Q: The target is the lipoyl-binding domain-containing protein from Bacillus taeanensis.

Target sequence: MKQVIEALYSPCHGKVEEVYVKLGAYVYEWEKLFVIRTTEQIEEVSIGISGKISKLNIQKGDIVNPDMILAELEDDFVISGSD

Starting minibinder: DEDDKNMSAEDKKMDNILKNMTAKEVKEGEKVADSNASEATLTMAFERLLMLMRMLGRIVNSSMFQGSKALVKKLKRHLKRLQIVAKRIFLRLQ

Predicted complex (target, then binder):
Amino acid sequence: MKQVIEALYSPCHGKVEEVYVKLGAYVYEWEKLFVIRTTEQIEEVSIGISGKISKLNIQKGDIVNPDMILAELEDDFVISGSD
Amino acid sequence: DEDDKNMSAEDKKMDNILKNMTAKEVKEGEKVADSNASEATLTMAFERLLMLMRMLGRIVNSSMFQGSKALVKKLKRHLKRLQIVAKRIFLRLQ
Repeated sequence: MKQVIEALYSPCHGKVEEVYVKLGAYVYEWEKLFVIRTTEQIEEVSIGISGKISKLNIQKGDIVNPDMILAELEDDFVISGSD
Repeated sequence: DEDDKNMSAEDKKMDNILKNMTAKEVKEGEKVADSNASEATLTMAFERLLMLMRMLGRIVNSSMFQGSKALVKKLKRHLKRLQIVAKRIFLRLQ
């Protein structure tokens, strides 16, 4: 087993207001990656792993729902505060 | 715990369920990681941990959306416990 890819799903139905990352970017655990606007609120989207964005499926203005994968990340298994 | 007094009854129930599931999977994963398990057994244990980690990750995001800050903090701790064991097994599979 050489690589673990984690999918980041939308937490809600809404419109992508901001995208803070590019394909290939390195991100840290719980870093704000996207902002999704709903009719009632703005939702910040993050994921609990660090690693490289291996796929980025959305851009500002896109309509998303909970069935959609927004991005995929290659998990680097770096765990803050444990190594 | 200060976070306990800032949680609804529903959030406390959710935390307790996930805490118990996490403790069970951590214990089972540690047992496998400390054993002379075959590659197949290590892979099965790893995938089992990934399944719970993925479920918990989505619950954390849902809880953030609902504004359940104390629950989110608790669930992030449970997720980290799983990640530590998963890493131990992942390293043996390298």

A: All structures and outcomes here come from computational predictions of the interface, not from measurements.

Q: What does E47→V/F90→M do to the starting binder?

A: The modelled interaction gets much weaker. Binder E47 has no steady partner, while F90, on helix 4, rests against target V4 and F77. The variant cannot be placed reliably, so losing the ring is only a possible cause. The starting design remains the template, the best so far on which each round builds.

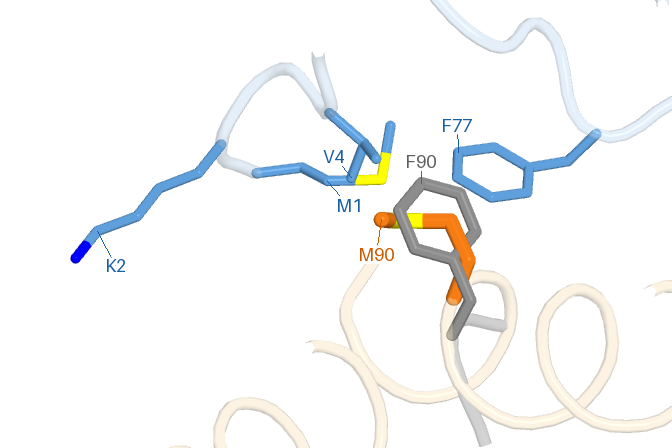
F90→M is shown with the old side chain in gray, the new in orange, and target M1, K2, V4 and F77 in blue. Throughout, dashed lines are the polar contacts of just the one model drawn; only those that persist from model to model count as bonds in the text.

Q: And L50→I/F65→W, both on helix 3?

A: This pair makes the modelled interaction far weaker and is dropped. Binder position 50 trades target V4 for F77. W65 keeps the phenylalanine's contacts with target C12, E43 and Q41, and also reaches P11 and T38. That broader contact does not explain the loss.

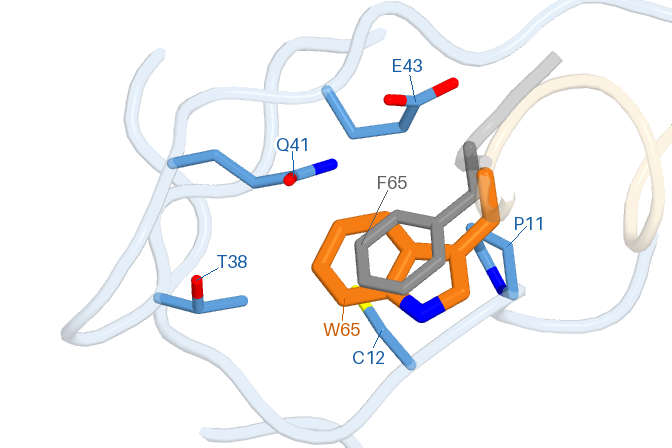
F65→W is shown beside target P11, C12, T38, Q41 and E43.

Q: How does F46→R/F90→Y fare?

A: Predicted binding is much weaker, so the template stays. Both phenylalanines lie against target V4 and F77, and F46, on helix 3, also meets target M1. No dependable pose emerges for the variant, but a charge and a hydroxyl plausibly suit this greasy patch poorly.

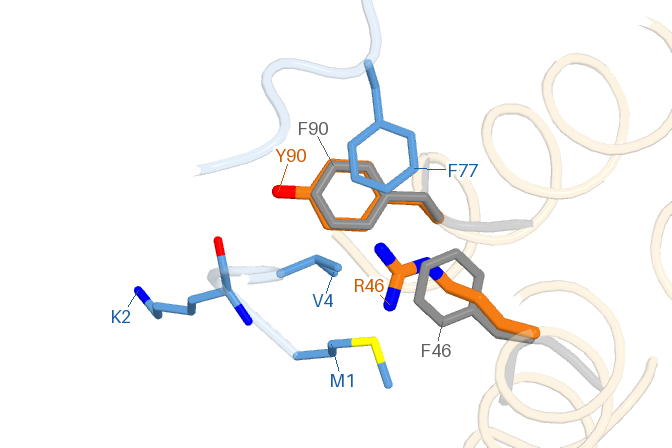
F46→R/F90→Y is overlaid on the template's pose, near target M1, K2, V4 and F77.

Q: What about K27→S/M64→K?

A: The modelled interaction weakens, and neither mutation is kept. Binder position 27, on helix 2, has no lasting target contact either way. On helix 3, M64 lies against target W30, whereas lysine instead hydrogen-bonds to target S46 and the E44 backbone. Those bonds may not repay the lost hydrophobic contact.

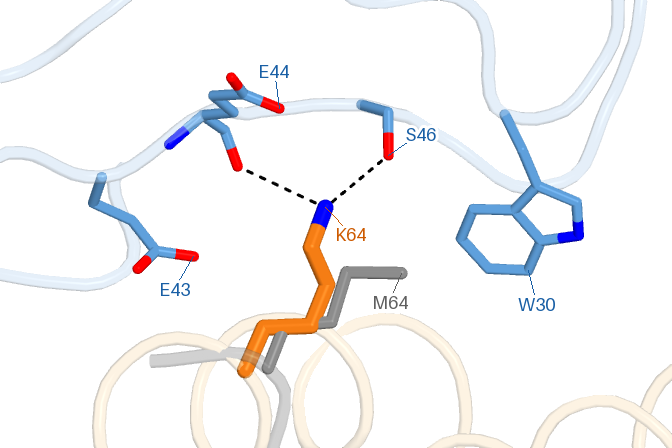
M64→K appears with target W30, E43, E44 and S46.

Q: What follows from K80→R/Q94→W?

A: A much weaker modelled interaction, which leaves the template unchanged. On helix 4, arginine preserves the lysine's contact with target I79 and its bond to the S80 backbone. At the binder's end, tryptophan leans on target M1 and K2 but gives up glutamine's hydrogen bond to the M1 backbone. That exchange may be costly, although binder R54 gains a bond to the backbone of target I5.

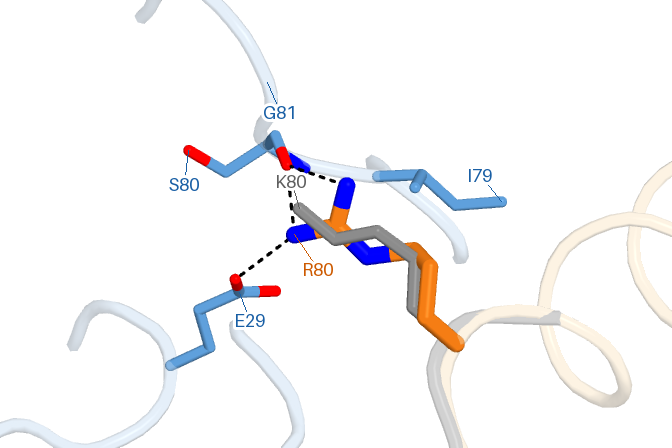
K80→R is drawn with target E29, I79, S80 and G81.

Q: How about G57→M/V60→I?

A: The modelled interaction gets stronger, and this variant becomes the template. On helix 3, G57 has no steady contact, while methionine reaches target E6 and I47. Isoleucine keeps valine's contact with target W30. Filling unused space probably helps, as may replacing a flexible glycine within a helix, but the mutations' contributions cannot be separated.

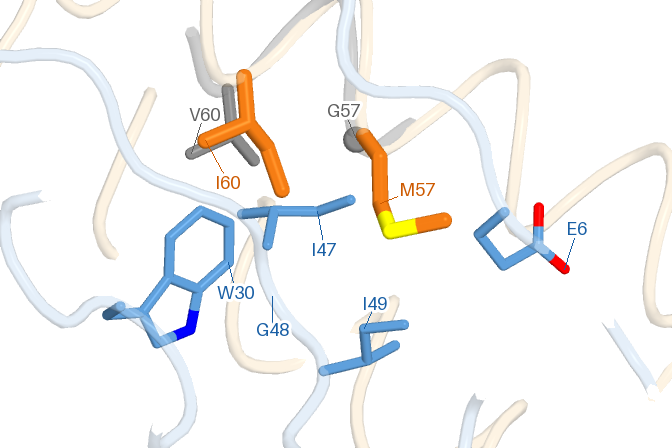
G57→M/V60→I is shown against target E6, W30, I47, G48 and I49.

Q: What does T43→D/F65→Y do?

A: It strengthens the modelled interaction, so both mutations join G57→M/V60→I in the template. On helix 3, T43 lacks a steady partner, whereas aspartate forms a salt bridge with target K2. Tyrosine matches the phenylalanine's contacts with target C12, T38, Q41 and E43, including the bond from its own backbone to Q41. The new charge pair is the visible difference, though tyrosine may also contribute.

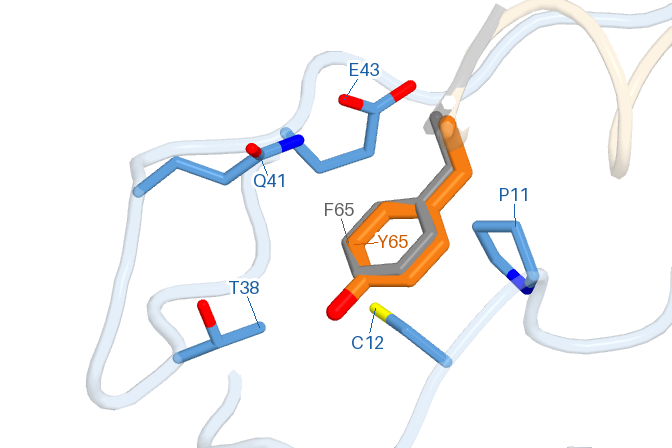
F65→Y appears among target P11, C12, T38, Q41 and E43.

Q: And R58→N/K87→R?

A: Predicted binding gets weaker, and the pair is set aside. On helix 3, asparagine loses the arginine's contact with target Y9. On helix 4, R87 meets target F77 and I79 as lysine does. Binder L50 and M57 gain contacts, but N61 loses its bond to target S46 and Y65 parts from target T38 and Q41, suggesting a less favorable seating of helix 3.

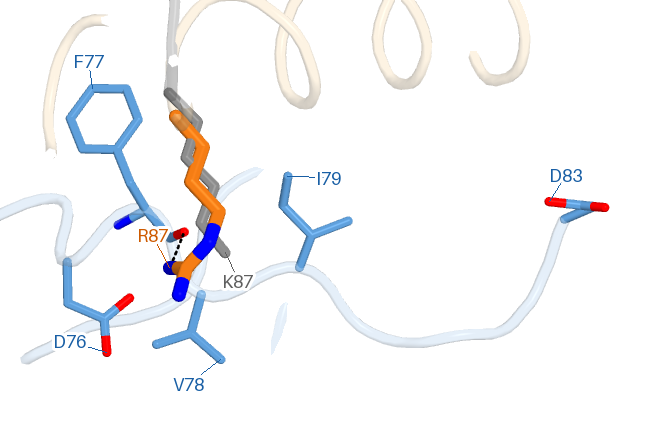
K87→R is shown near target D76, F77, V78, I79 and D83.

Q: What happens with L79→D/F90→M?

A: The modelled interaction becomes far weaker, and the template holds. Binder L79, on helix 4, touches target W30, and F90 touches target K2, V4 and F77. The variant's placement is too uncertain to read contacts from. A carboxylate beside the tryptophan and the loss of a ring could both hurt.

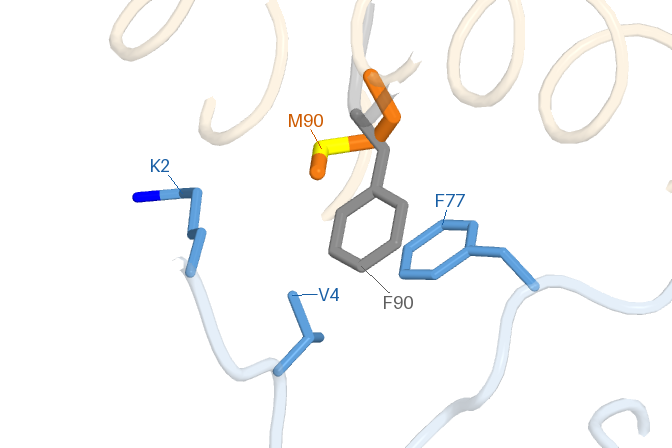
F90→M is overlaid on the template's pose beside target K2, V4 and F77.

Q: How does the round with N61→D/L93→P go?

A: It yields a weaker modelled interaction and is not carried forward. Binder N61, on helix 3, hydrogen-bonds to the backbone of target S46, while aspartate only grazes target L8, Y9, P11 and S46, perhaps because it lacks the amide's hydrogen-bond donor. Proline loses leucine's contact with target K2 and may distort the end of helix 4.

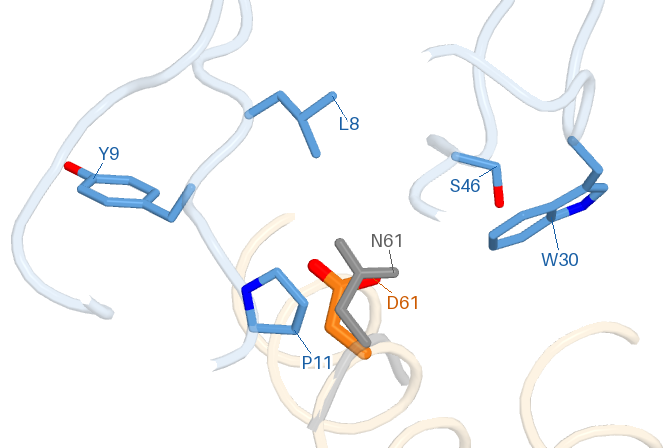
N61→D is drawn with target L8, Y9, P11, W30 and S46.

Q: What about K87→E/F90→E?

A: Predicted binding weakens sharply, so neither is kept. Binder K87 lies along target F77 and I79 and bonds to the F77 backbone, while F90 covers target K2, V4 and F77. The variant has no trustworthy pose. Glutamate is probably a poor substitute for side chains that cover a largely nonpolar surface.

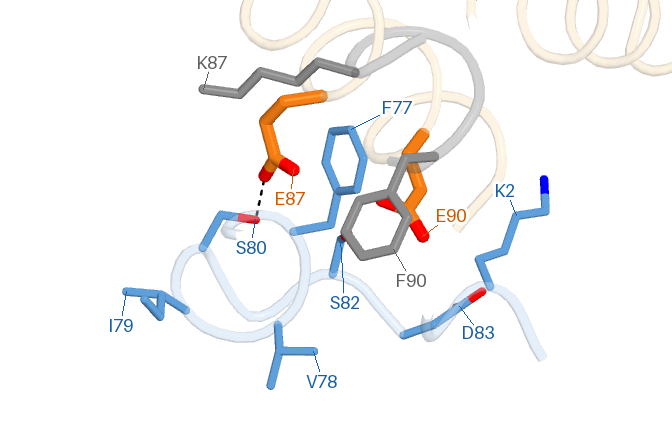
K87→E/F90→E appears with target K2, F77, V78, I79, S80, S82 and D83.

Q: And L50→Y/F90→M?

A: The modelled interaction is weaker than the template's, which stays in place. Tyrosine keeps leucine's contact with target V4, adds F77 and hydrogen-bonds to D75. Methionine retains target K2 and F77 but loses V4. Binder M57 also shifts from target I47 to G48 and I49. The new contacts may not offset the poorer coverage of target V4.

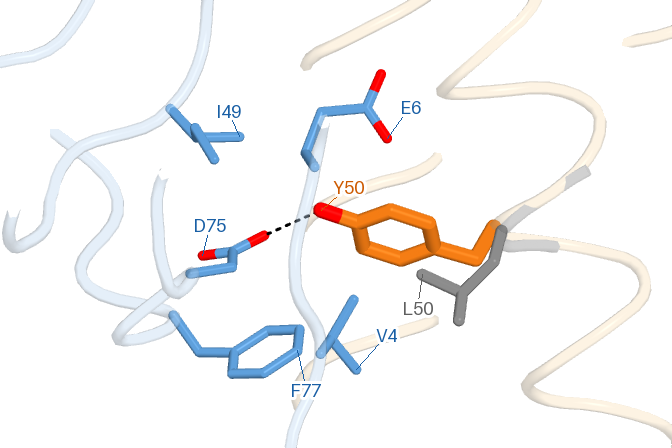
L50→Y is shown beside target V4, E6, I49, D75 and F77.

Q: What comes of Q83→F/I84→V, on helix 4?

A: Weaker predicted binding, with no change of template. Phenylalanine spreads over target F77, V78 and I79 but cannot make glutamine's hydrogen bond to the G48 backbone. Valine still touches target I79, while binder K80 loses its bond to the backbone of target S80. Polar anchoring may matter more here than added hydrophobic surface.

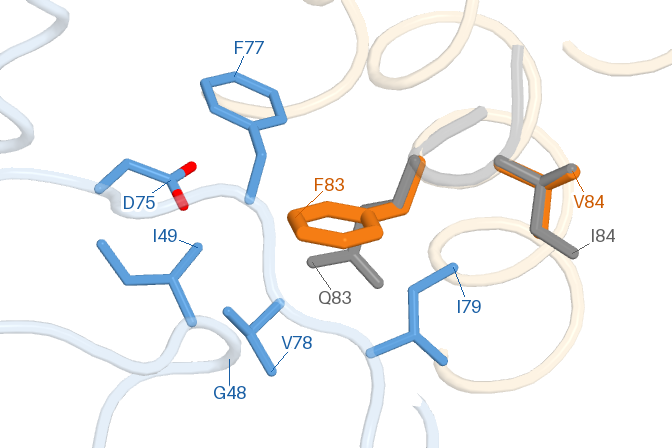
Q83→F/I84→V is drawn with target G48, I49, D75, F77, V78 and I79.

Q: How does E47→M/R58→K compare?

A: It weakens the modelled interaction and is dropped. In this template, binder E47, on helix 3, forms a salt bridge with target K2, whereas methionine finds no steady partner. Lysine preserves arginine's contact with target Y9, and binder M57 trades target E6 for G48. The missing charge pair is a plausible cause, though it is not isolated.

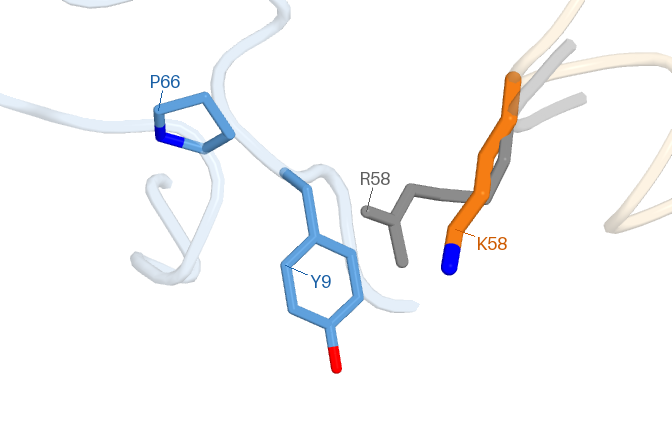
R58→K appears beside target Y9 and P66.

Q: What does L50→A/R58→S do?

A: The modelled interaction gets much weaker, and the template is retained. Binder L50 and R58 reach target V4 and Y9 respectively, but neither replacement holds a contact, presumably because both are too short. Binder M57 also loses touch with target E6.

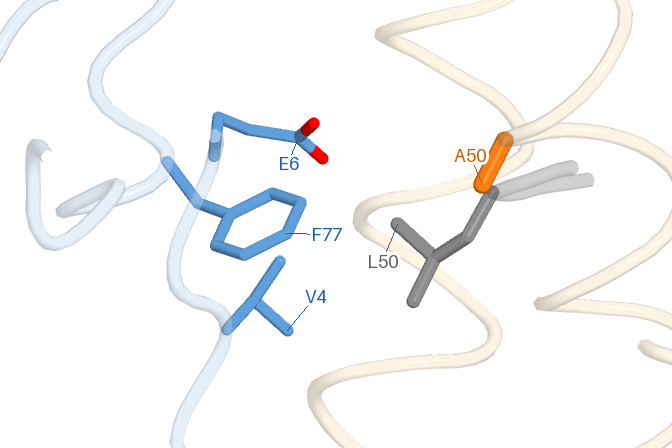
L50→A is shown with target V4, E6 and F77.

Q: And Y65→K/Q83→L?

A: Predicted binding is far weaker, so both are discarded. Lysine only brushes target P11 and E43, where tyrosine nestles against C12, T38, Q41 and E43. Leucine touches target F77 and I79 but forfeits the G48 backbone bond. Contacts also rearrange along helix 3, with binder R58 leaving target Y9. Losing either the ring or the amide could be responsible.

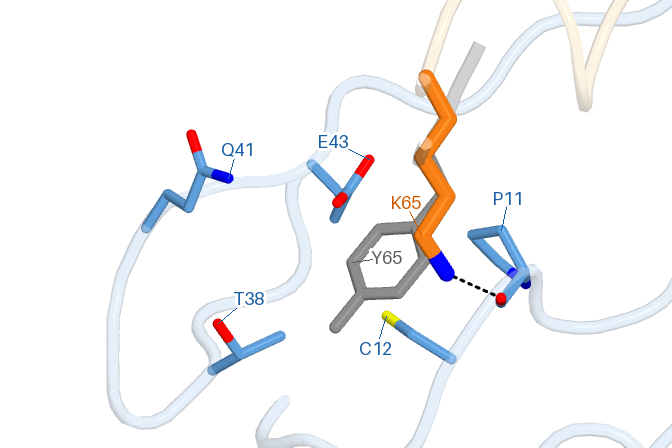
Y65→K is drawn among target P11, C12, T38, Q41 and E43.

Q: How about L50→F/R54→Q?

A: The modelled interaction weakens greatly, leaving the template as it is. Phenylalanine keeps target V4 and adds E6, but glutamine, on helix 3, scarcely reaches E6, with which arginine forms a salt bridge. Losing that pairing may outweigh the gains, which include a bond from binder R58 to the backbone of target P66.

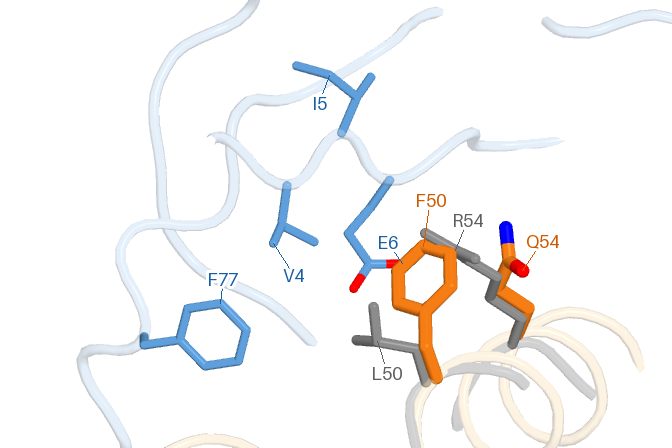
L50→F/R54→Q appears with target V4, I5, E6 and F77.

Q: What happens with F46→M/Q94→D?

A: This round gives a much weaker modelled interaction and is not kept. Binder F46 covers target K2, V4 and F77, while Q94 touches target M1 and bonds to the K2 backbone. Neither replacement keeps a steady contact, and binder D43 loses its salt bridge to target K2. Although binder R58 gains a bond to target P66, the hold on the target's N-terminus seems to loosen.

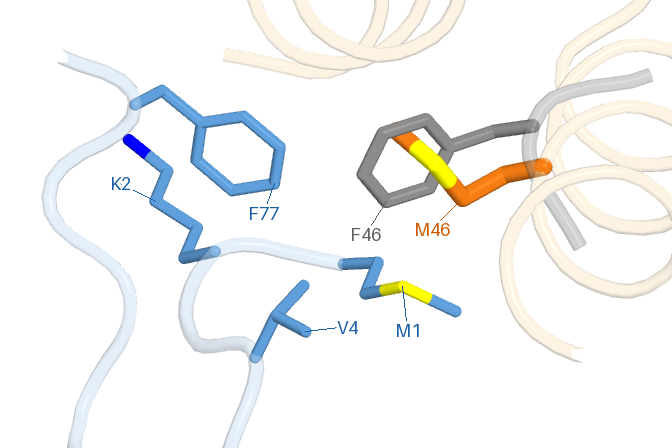
F46→M is shown near target M1, K2, V4 and F77.

Q: Which design comes out best overall?

A: The one carrying T43→D/G57→M/V60→I/Y65 in place of F65. Its modelled interaction is much stronger than the starting design's, and its interface is predicted with confidence.

Final sequence: DEDDKNMSAEDKKMDNILKNMTAKEVKEGEKVADSNASEATLDMAFERLLMLMRMLMRIINSSMYQGSKALVKKLKRHLKRLQIVAKRIFLRLQ

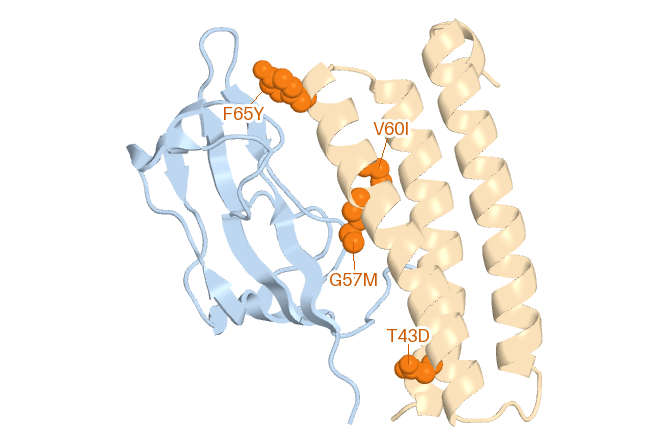
The whole final complex shows the target in pale blue and the binder in pale orange, with side chains that differ from the start as orange spheres.

Q: So what does this target want from a binder?

A: The predictions favor hydrophobic contacts along helices 3 and 4, framed by specific polar bonds. Since the mutations come in pairs, preferences at single positions are inferences.

Binder F46, L50 and F90 cover the patch around target V4 and F77, while nonpolar I60, M64 and L79 gather around target W30. A long hydrophobic side chain at binder position 57 reaches target I47, and a tyrosine-sized ring at 65 fits beside target C12 and E43.

For charge, the predictions favor acids at binder positions 43 and 47 facing target K2, and arginine at 54 facing target E6. Binder N61, K80, Q83, K87 and Q94 hydrogen-bond to the target's backbone, and R58 lies against target Y9.

They disfavor putting charges in place of the hydrophobic residues, shortening side chains until they lose their partners, replacing the phenylalanines at binder positions 46 and 90, and trading salt bridges or backbone hydrogen bonds for extra bulk.